# Mutational analysis of a nanobody at the helical face of CheX

The target is the chemotaxis protein CheX from Heliomicrobium, a member of a family of phosphatases that act on the signalling protein CheY. The sequence used here may be one domain of the full protein.

Target sequence: MDVKHIDPFLEALHNVLPMLGFQQITRGKLSVGERFVSGKGVIVLIGTTGDVAGNIAYNLTEEVSKKIASTMMGGMPVDTFDALAQSAVSELVNMLTANAAMTLESRQIKMDISPPTIILGQNSTVTICNSRFLTVEYVVDGMKIDVNFGFNQK

The binder is a nanobody of 124 residues, and both chains are numbered sequentially.

Starting binder sequence: QVQLVESGGGLVQAGGSLRLSCAASERTRFIKSFGWFRQAPGKEREFVAAISWSDGSTDYADSVKGRFTISRDNNKNTISLQMNSLKPEDTAVYYCAASLSSLLRRNPALAQHWGQGTQVTVSS

Co-folded model of the target and the binder:
Amino acid sequence: MDVKHIDPFLEALHNVLPMLGFQQITRGKLSVGERFVSGKGVIVLIGTTGDVAGNIAYNLTEEVSKKIASTMMGGMPVDTFDALAQSAVSELVNMLTANAAMTLESRQIKMDISPPTIILGQNSTVTICNSRFLTVEYVVDGMKIDVNFGFNQK
Amino acid sequence: QVQLVESGGGLVQAGGSLRLSCAASERTRFIKSFGWFRQAPGKEREFVAAISWSDGSTDYADSVKGRFTISRDNNKNTISLQMNSLKPEDTAVYYCAASLSSLLRRNPALAQHWGQGTQVTVSS
């Protein structure tokens, strides 16, 4: 797993989230997993192609997902994680991943992204690669956002 | 970076028409939507219209619905706003915006790029 492929995602958080009013953005724990991600409530999955090919899975609790959805919709309260709230979370994940892809492109590294797929449920199991993947915990105003990078090795 | 340049503003009598254009620079492949916003002196910037880059679907503020038409030319990276039946309350600086999100109407903070603005003045 090449660090130069991961660093643009921290940059994307700093590029996108402050505009939405999020202030404290830090990288937390790094860990390694194998093959599949166990969901905490909401997984948003994006496929990648090009120089950095594979799958990226954003793993969130439902509570964090509701806070994100509310922010994306201008502060509207979110009591139920319905289709509109799910779409709002998928939109943020797409914005973050697209921003990272634009940064990679400026560094001559091509990454194209798929539309996001949202997967609901505690303990859902999502295969993102055939071997080991990197998990990066991002902490945004106390909210934990785990990003799982299942990029193919060449 | 994406750069947006507006043109077509000016002075027009009430009841008249203007057509605004917004030219986008290269590197628009991740942009999901474009929109027009406006700001009158002493007022907050407000949404006018948006268009989805993927399917061409449009959305309009109630105050302009039926009078304004947003359109796109994918071949030239250009977004247009046709403004008909102009009223003095349409007087404002009009801004073009681009977003990586389709939620631009709901939250203007999702705009990634803004133009410099073009003045529209509607005399009574």

The structures are computed models, and whether a mutation helps or harms binding is likewise a computed prediction that no experiment has tested.

In the starting model, the binder sits mainly on helices of the target, through CDR1 and CDR3. The surface it covers is rich in methionine, leucine and alanine, with acidic residues set among them. From CDR1, the binder's Arg29 forms salt bridges with the target's Glu105 and Asp112, Lys32 forms another with Glu91, and Phe30 lies against Ala98, Ala101, Met102 and Ile113. From CDR3, Leu100, Leu103 and Leu110 contact the nonpolar surface around Met72 and Met95. Ser101 and Ser102 hydrogen-bond to Glu91, and Asn107 hydrogen-bonds to the backbone of Thr71.

Each round below applies one or two mutations to the best design so far. A mutation is kept only if the new design is predicted to bind better.

## 1. Phenylalanine in place of Leu103

Applied to the starting binder, phenylalanine in place of Leu103 is predicted to be beneficial for binding the target. The mutation is kept, and this becomes the best design so far.

Residue 103 lies in the middle of CDR3. As leucine, it touches the target's Met72, Ala88 and Glu91. Phenylalanine keeps Ala88 and Glu91, gives up Met72, and reaches Met73, Leu84 and Ser87. Ser101 of the binder loses its contact with Met95. A likely reason for the gain is that the larger aromatic ring covers more of this mostly nonpolar patch.

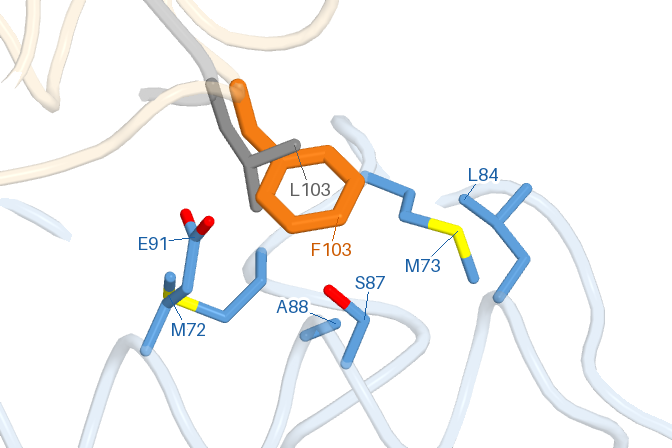
Phenylalanine (orange) in place of the binder's Leu103 (gray), with the target's Met72, Met73, Leu84, Ser87, Ala88 and Glu91 in blue. The close-ups each come from a single predicted structure, whose polar contacts are dashed; the discussion ignores those that don't recur across predictions.

## 2. Tyrosine in place of Arg29

Tyrosine in place of Arg29 is worth a look, because it is predicted to impair binding to the target. The best design so far keeps its arginine.

Arg29, in CDR1, pairs with the target's acidic Glu105 and Asp112 and also hydrogen-bonds to the backbone of Met111. Tyrosine makes no lasting contact with the target, and the neighbouring Phe30 loses its hold on Ala101. The loss probably reflects charge: tyrosine is neutral and cannot replace the salt bridges to two acidic residues.

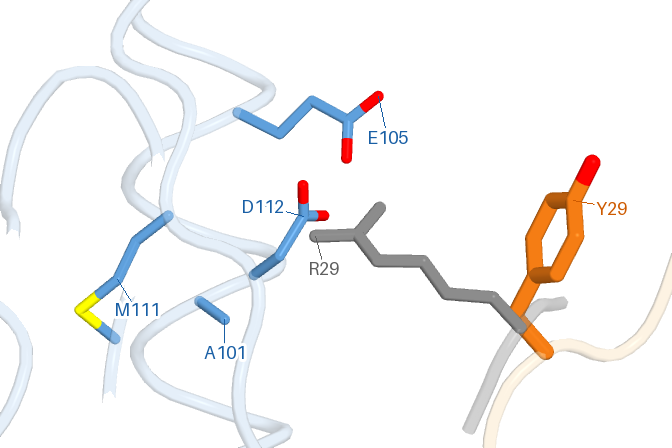
Tyrosine in place of the binder's Arg29, with the target's Ala101, Glu105, Met111 and Asp112.

## 3. Tyrosine in place of Arg106

Tyrosine in place of Arg106, applied to the best design so far, is predicted to yield a tighter binder of the target. It is carried forward.

Residue 106 is in the later part of CDR3. The arginine rests on the target's Met73 without pairing with any acidic residue. Tyrosine keeps Met73 and adds Leu84. Nearby, Ser101 regains Met95 while Leu100 loses it. An uncharged aromatic side chain plausibly suits these nonpolar neighbours better than a charged one. Phe103 now touches Met72 as well as the residues it reached before.

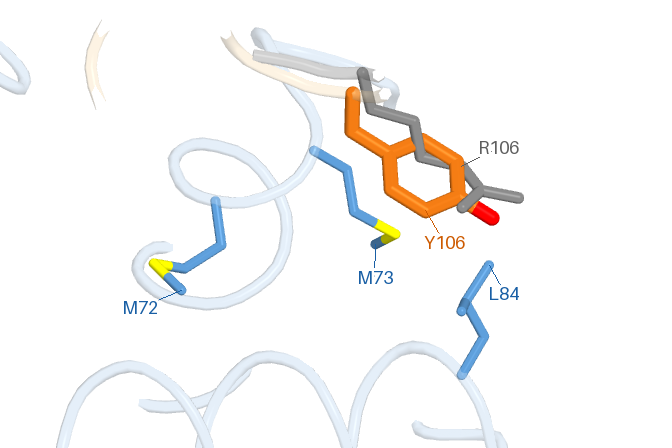
Tyrosine in place of the binder's Arg106, with the target's Met72, Met73 and Leu84.

## 4. Isoleucine in place of Phe103

Binding with isoleucine in place of Phe103 is predicted to worsen by a wide margin. The mutation is dropped, and phenylalanine stays.

Phe103 spans Met72, Met73, Leu84, Ser87, Ala88 and Glu91 on the target. Isoleucine holds only Met72, Ala88 and Glu91. The backbone of Leu100 gains a hydrogen bond to Asn94, which does not make up the difference in the prediction. Isoleucine is nonpolar too, so the likelier problem is its smaller size, which leaves Met73 and Leu84 uncovered.

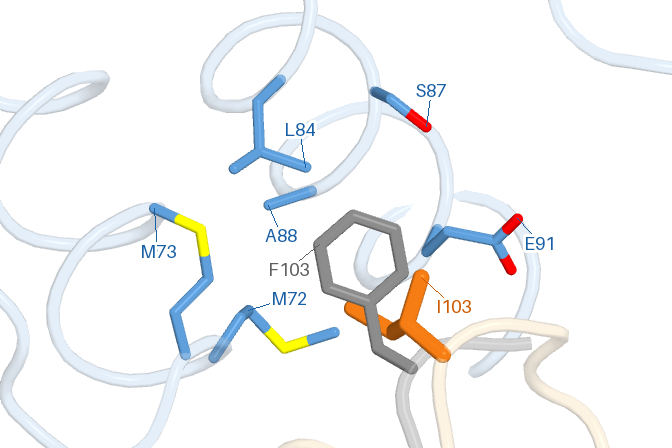
Isoleucine in place of the binder's Phe103, with the target's Met72, Met73, Leu84, Ser87, Ala88 and Glu91.

## 5. Asparagine in place of Phe30, with arginine in place of Lys32

For the variant with asparagine in place of Phe30 and arginine in place of Lys32, the predicted affinity change is a large loss. Neither mutation is kept.

Both residues belong to CDR1. Phe30 lies against the target's Ala98, Ala101, Met102 and Ile113, whereas asparagine only grazes Met102. Lys32 has a salt bridge with Glu91, whereas the arginine makes just a slight contact with Asn94. Arg29 also loses its bonds to Asp112 and to the backbone of Met111, and Ser101 leaves Met95. Small, polar asparagine is probably a poor match for the nonpolar surface under Phe30, but this round cannot divide the loss between the two mutations.

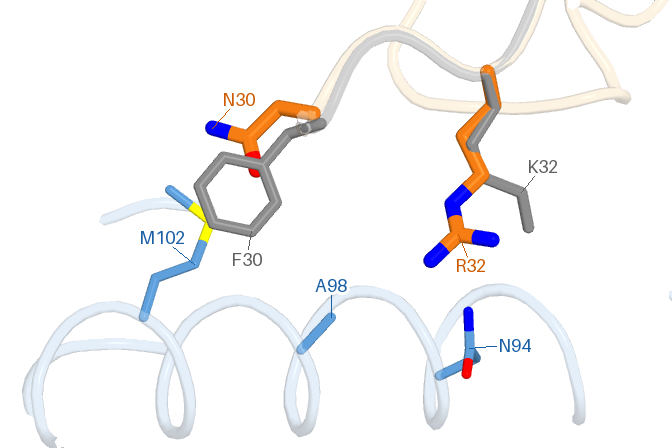
Asparagine in place of the binder's Phe30 and arginine in place of Lys32, with the old binder laid onto the new pose and the target's Asn94, Ala98 and Met102 drawn.

## 6. Tyrosine in place of Phe103

Applied to the best design so far, tyrosine in place of Phe103 is predicted to be strongly detrimental to binding the target. Phenylalanine remains.

The contacts alone would not suggest so large a loss. Tyrosine keeps most of the surface that Phe103 covers, giving up only Met72. Its side chain also gains hydrogen bonds to Ser87 and to the backbone of Leu84 and Ala88. One possible reason is that placing a polar hydroxyl in this mostly nonpolar patch costs more than the new bonds return, though the model does not show this directly.

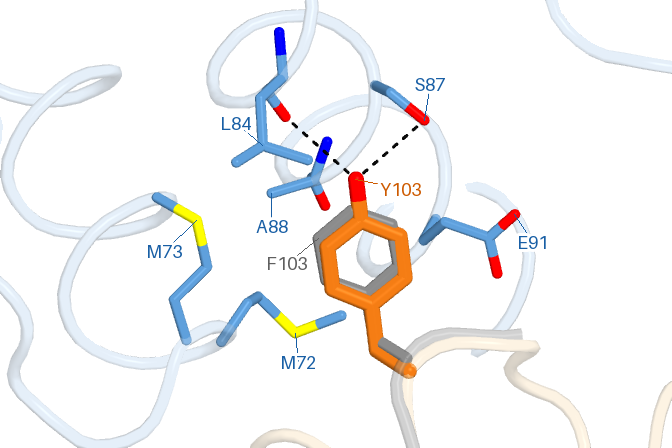
Tyrosine in place of the binder's Phe103, with the target's Met72, Met73, Leu84, Ser87, Ala88 and Glu91.

## 7. Glycine in place of Leu110

Glycine in place of Leu110 is worth a look, because it is predicted to impair binding to the target severely. The leucine stays.

Leu110, towards the end of CDR3, sits against the target's Leu20, Met72 and Met95. With glycine, the model does not settle on a reliable placement, so no new contacts can be read from it. The simplest inference is that glycine, having no side chain beyond a hydrogen, cannot supply the nonpolar contact that leucine makes with these residues.

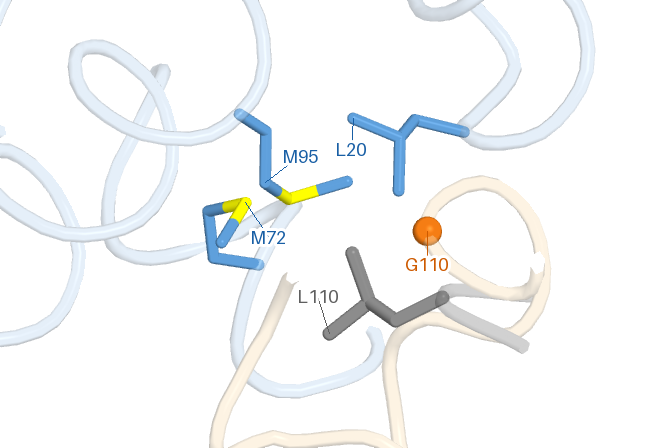
Glycine in place of the binder's Leu110, with the target's Leu20, Met72 and Met95.

## 8. Alanine in place of Ser33, with threonine in place of Ser101

Alanine in place of Ser33 and threonine in place of Ser101, applied together to the best design so far, are predicted to yield a tighter binder of the target. Both are carried forward.

Residue 33, in CDR1, has no lasting contact with the target either before or after. Residue 101, in CDR3, changes more visibly. Serine hydrogen-bonds to Glu91 and touches Met95; threonine loses that hydrogen bond but lies against Met72, Glu91 and Met95. Leu100 regains Met95, while Tyr106 gives up Leu84. Threonine's extra methyl group may favour the methionines, but the mutations come as a pair and the gain cannot be assigned to either.

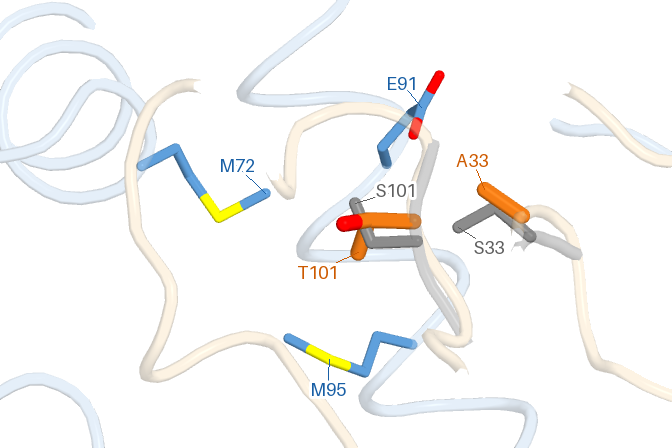
Threonine in place of the binder's Ser101 and alanine in place of Ser33, with the target's Met72, Glu91 and Met95.

## 9. Arginine in place of Phe103

Binding with arginine in place of Phe103 is predicted to worsen greatly. The best design so far is unchanged.

Arginine forms a salt bridge with the target's Glu91 and still touches Ala88, but it leaves Met72, Met73, Leu84 and Ser87. Its neighbours shift as well: Thr101 loses Met72, Tyr106 loses Met73, and the backbone of Ser102 loses its hydrogen bond to Glu91. Leu100 picks up Asn99. The new charge pair apparently does not repay the lost nonpolar contact, perhaps partly because Lys32 already pairs with Glu91.

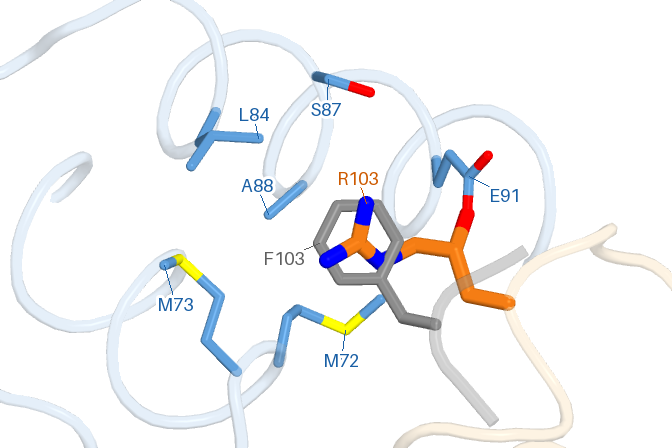
Arginine in place of the binder's Phe103, with the target's Met72, Met73, Leu84, Ser87, Ala88 and Glu91.

## 10. Leucine in place of Phe103

For the variant with leucine in place of Phe103, which restores the starting residue, the predicted affinity change is a loss. Phenylalanine is retained.

Leucine keeps Met72, Ala88 and Glu91 on the target but not Met73, Leu84 or Ser87. Thr101 also loses Met72, and the side chain of Ser102 loses its hydrogen bond to Glu91. As with isoleucine, the smaller side chain probably covers too little surface. Isoleucine touches the same target residues yet fares worse against its own reference, a difference the contacts do not explain.

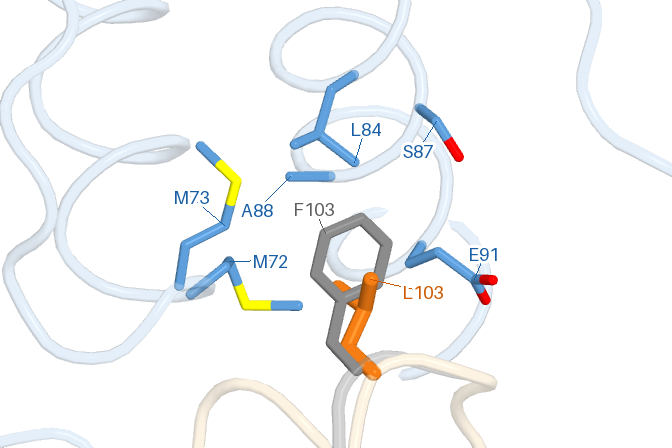
Leucine in place of the binder's Phe103, with the target's Met72, Met73, Leu84, Ser87, Ala88 and Glu91.

## 11. Threonine in place of Tyr106

Applied to the best design so far, threonine in place of Tyr106 is predicted to be detrimental to binding the target. The tyrosine stays.

Tyr106 rests on the target's Met73. Threonine makes only faint contact with Met72, Met73 and Gly74, and Phe103 loses Ser87. Threonine is much smaller and has no aromatic ring, so it likely offers too little surface to the methionine.

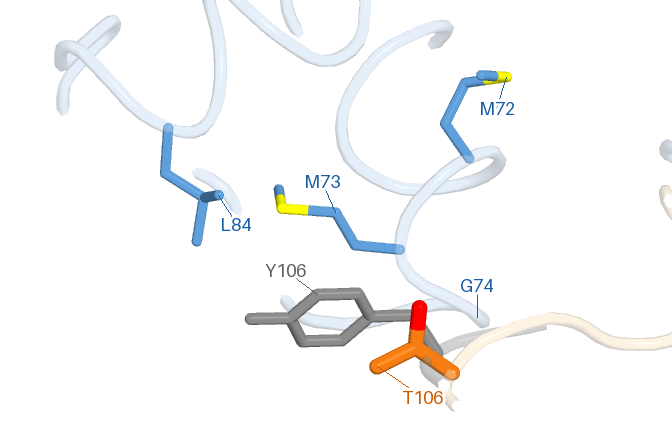
Threonine in place of the binder's Tyr106, with the target's Met72, Met73, Gly74 and Leu84.

## 12. Arginine in place of Lys32, with leucine in place of Phe103

Arginine in place of Lys32 together with leucine in place of Phe103 is worth a look, because the pair is predicted to impair binding to the target. Neither mutation is kept.

Arginine preserves the salt bridge with the target's Glu91 and adds contact with Asn94. Leucine again lacks Met73, Leu84 and Ser87. Tyr106 gains Leu84, but Thr101 loses Met72 and Ser102 loses its side-chain hydrogen bond to Glu91. Leucine at 103 is already predicted to be harmful alone, so its smaller size may account for the loss. The effect of arginine at 32 remains unresolved.

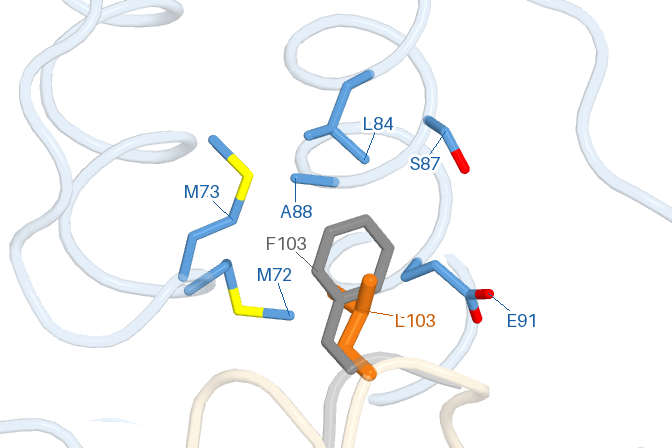
Leucine in place of the binder's Phe103, with the target's Met72, Met73, Leu84, Ser87, Ala88 and Glu91.

## 13. Serine in place of Thr101, with arginine in place of Tyr106

Serine in place of Thr101 and arginine in place of Tyr106, applied together to the best design so far, are predicted to yield a looser binder of the target. Both are dropped.

These mutations restore the starting residues at both positions. Serine recovers its hydrogen bond to the target's Glu91 and keeps Met95, but loses Met72. Arginine touches Met73 and also Leu84, so the contacts at 106 do not explain the loss. A charged side chain beside nonpolar residues may be unfavourable, but the round does not separate the two changes.

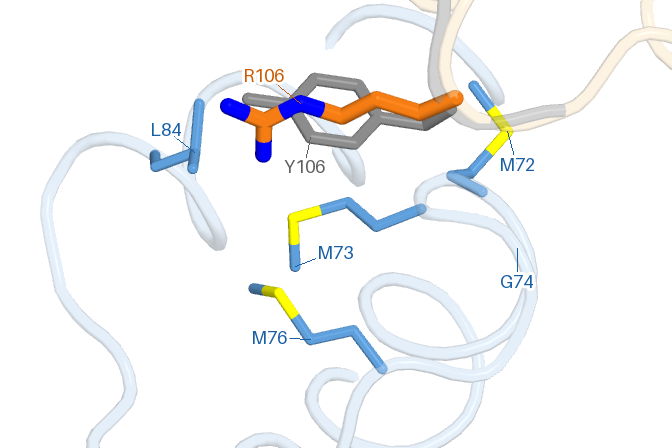
Arginine in place of the binder's Tyr106, with the target's Met72, Met73, Gly74, Met76 and Leu84.

## 14. Methionine in place of Phe30

Binding with methionine in place of Phe30 is predicted to worsen sharply. Phenylalanine is kept.

Methionine still touches the target's Ala98 and Ile113 but loses Ala101 and Met102. Arg29, next to it, gives up its hydrogen bond to the backbone of Met111. Since methionine is also nonpolar, hydrophobicity alone seems insufficient here; the aromatic ring of phenylalanine appears to matter.

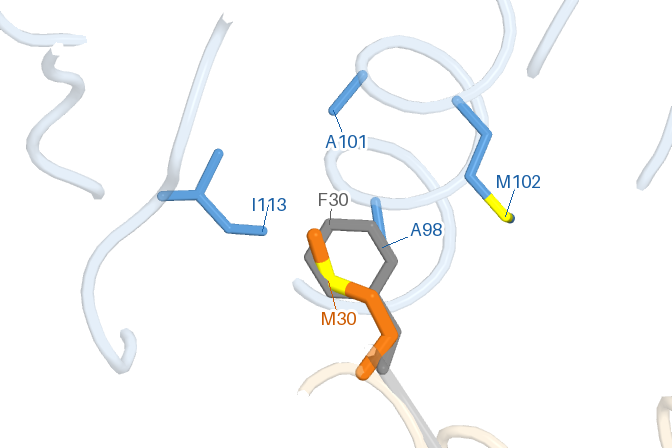
Methionine in place of the binder's Phe30, with the target's Ala98, Ala101, Met102 and Ile113.

## 15. Serine in place of Gln112

For the variant with serine in place of Gln112, the predicted affinity is on a par with the best design so far. With no gain, the mutation is not carried forward.

Gln112, near the end of CDR3, only brushes the target's Asn99, and serine makes no lasting contact. The likely reason for the small effect is that there is little interaction here to lose.

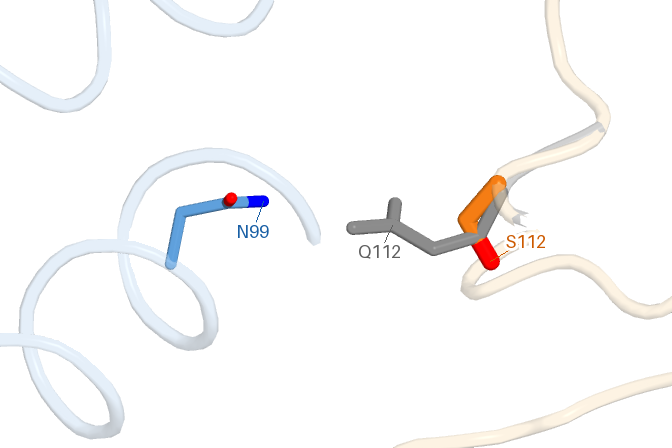
Serine in place of the binder's Gln112, with the target's Asn99.

## 16. Aspartate in place of Phe103

Applied to the best design so far, aspartate in place of Phe103 is predicted to be severely detrimental to binding the target. Phenylalanine stays.

The model finds no dependable placement for this variant, so its new contacts cannot be described. Aspartate is small and negatively charged, and it would replace an aromatic ring on a mostly nonpolar patch that also includes the acidic Glu91. That mismatch is a plausible cause of the loss.

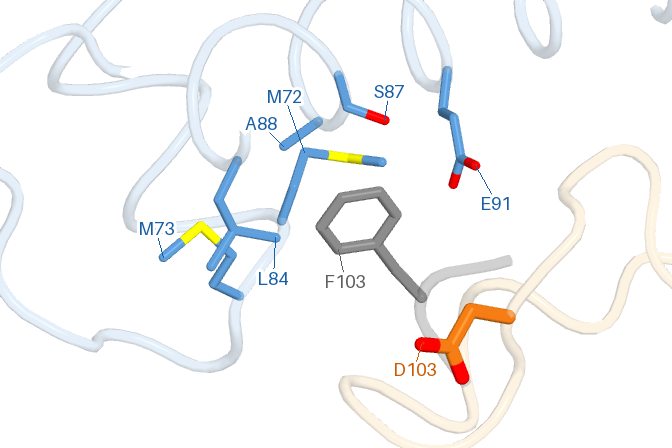
Aspartate in place of the binder's Phe103, with the target's Met72, Met73, Leu84, Ser87, Ala88 and Glu91.

## The overall best design

The overall best is the design from round 8, which carries Ala33, Thr101, Phe103 and Tyr106. It is predicted to bind far better than the starting design.

Final binder sequence: QVQLVESGGGLVQAGGSLRLSCAASERTRFIKAFGWFRQAPGKEREFVAAISWSDGSTDYADSVKGRFTISRDNNKNTISLQMNSLKPEDTAVYYCAASLTSFLRYNPALAQHWGQGTQVTVSS

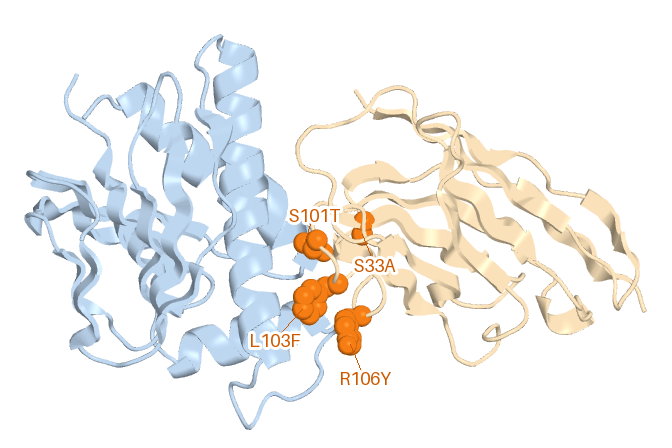
The whole final complex, with the target in pale blue, the binder in pale orange, and the side chains that differ from the start shown as orange spheres.

## What this target wants from a binder

The predictions favor a large, purely nonpolar aromatic side chain at the centre of CDR3. At position 103, phenylalanine is preferred over leucine, isoleucine, tyrosine, arginine and aspartate. Neither added hydrogen bonds nor a new salt bridge rescues the substitutes, so this patch around Met73, Leu84 and Ala88 is best kept free of polar and charged groups.

Phe30 plays a similar part in CDR1, against Ala98, Ala101, Met102 and Ile113. Methionine is a poor replacement, and asparagine also fares badly, though only in combination with a second mutation. Leu110 should keep its nonpolar side chain against Leu20, Met72 and Met95; glycine is to be avoided.

Charge is favored where it meets the target's acids. Arg29 faces Glu105 and Asp112, and neutral tyrosine does not replace it. Lys32 pairs with Glu91, but arginine there has been tried only alongside other mutations, so its merit is open.

At position 106, tyrosine is favored over arginine and threonine, although the later return to arginine came with another change. Threonine at 101 belongs to a favorable pair with alanine at 33, and its own share is unknown. Leu100, Ser102 and Asn107 make contacts worth preserving, but no mutation tests them. Gln112 appears tolerant of change, at least to serine.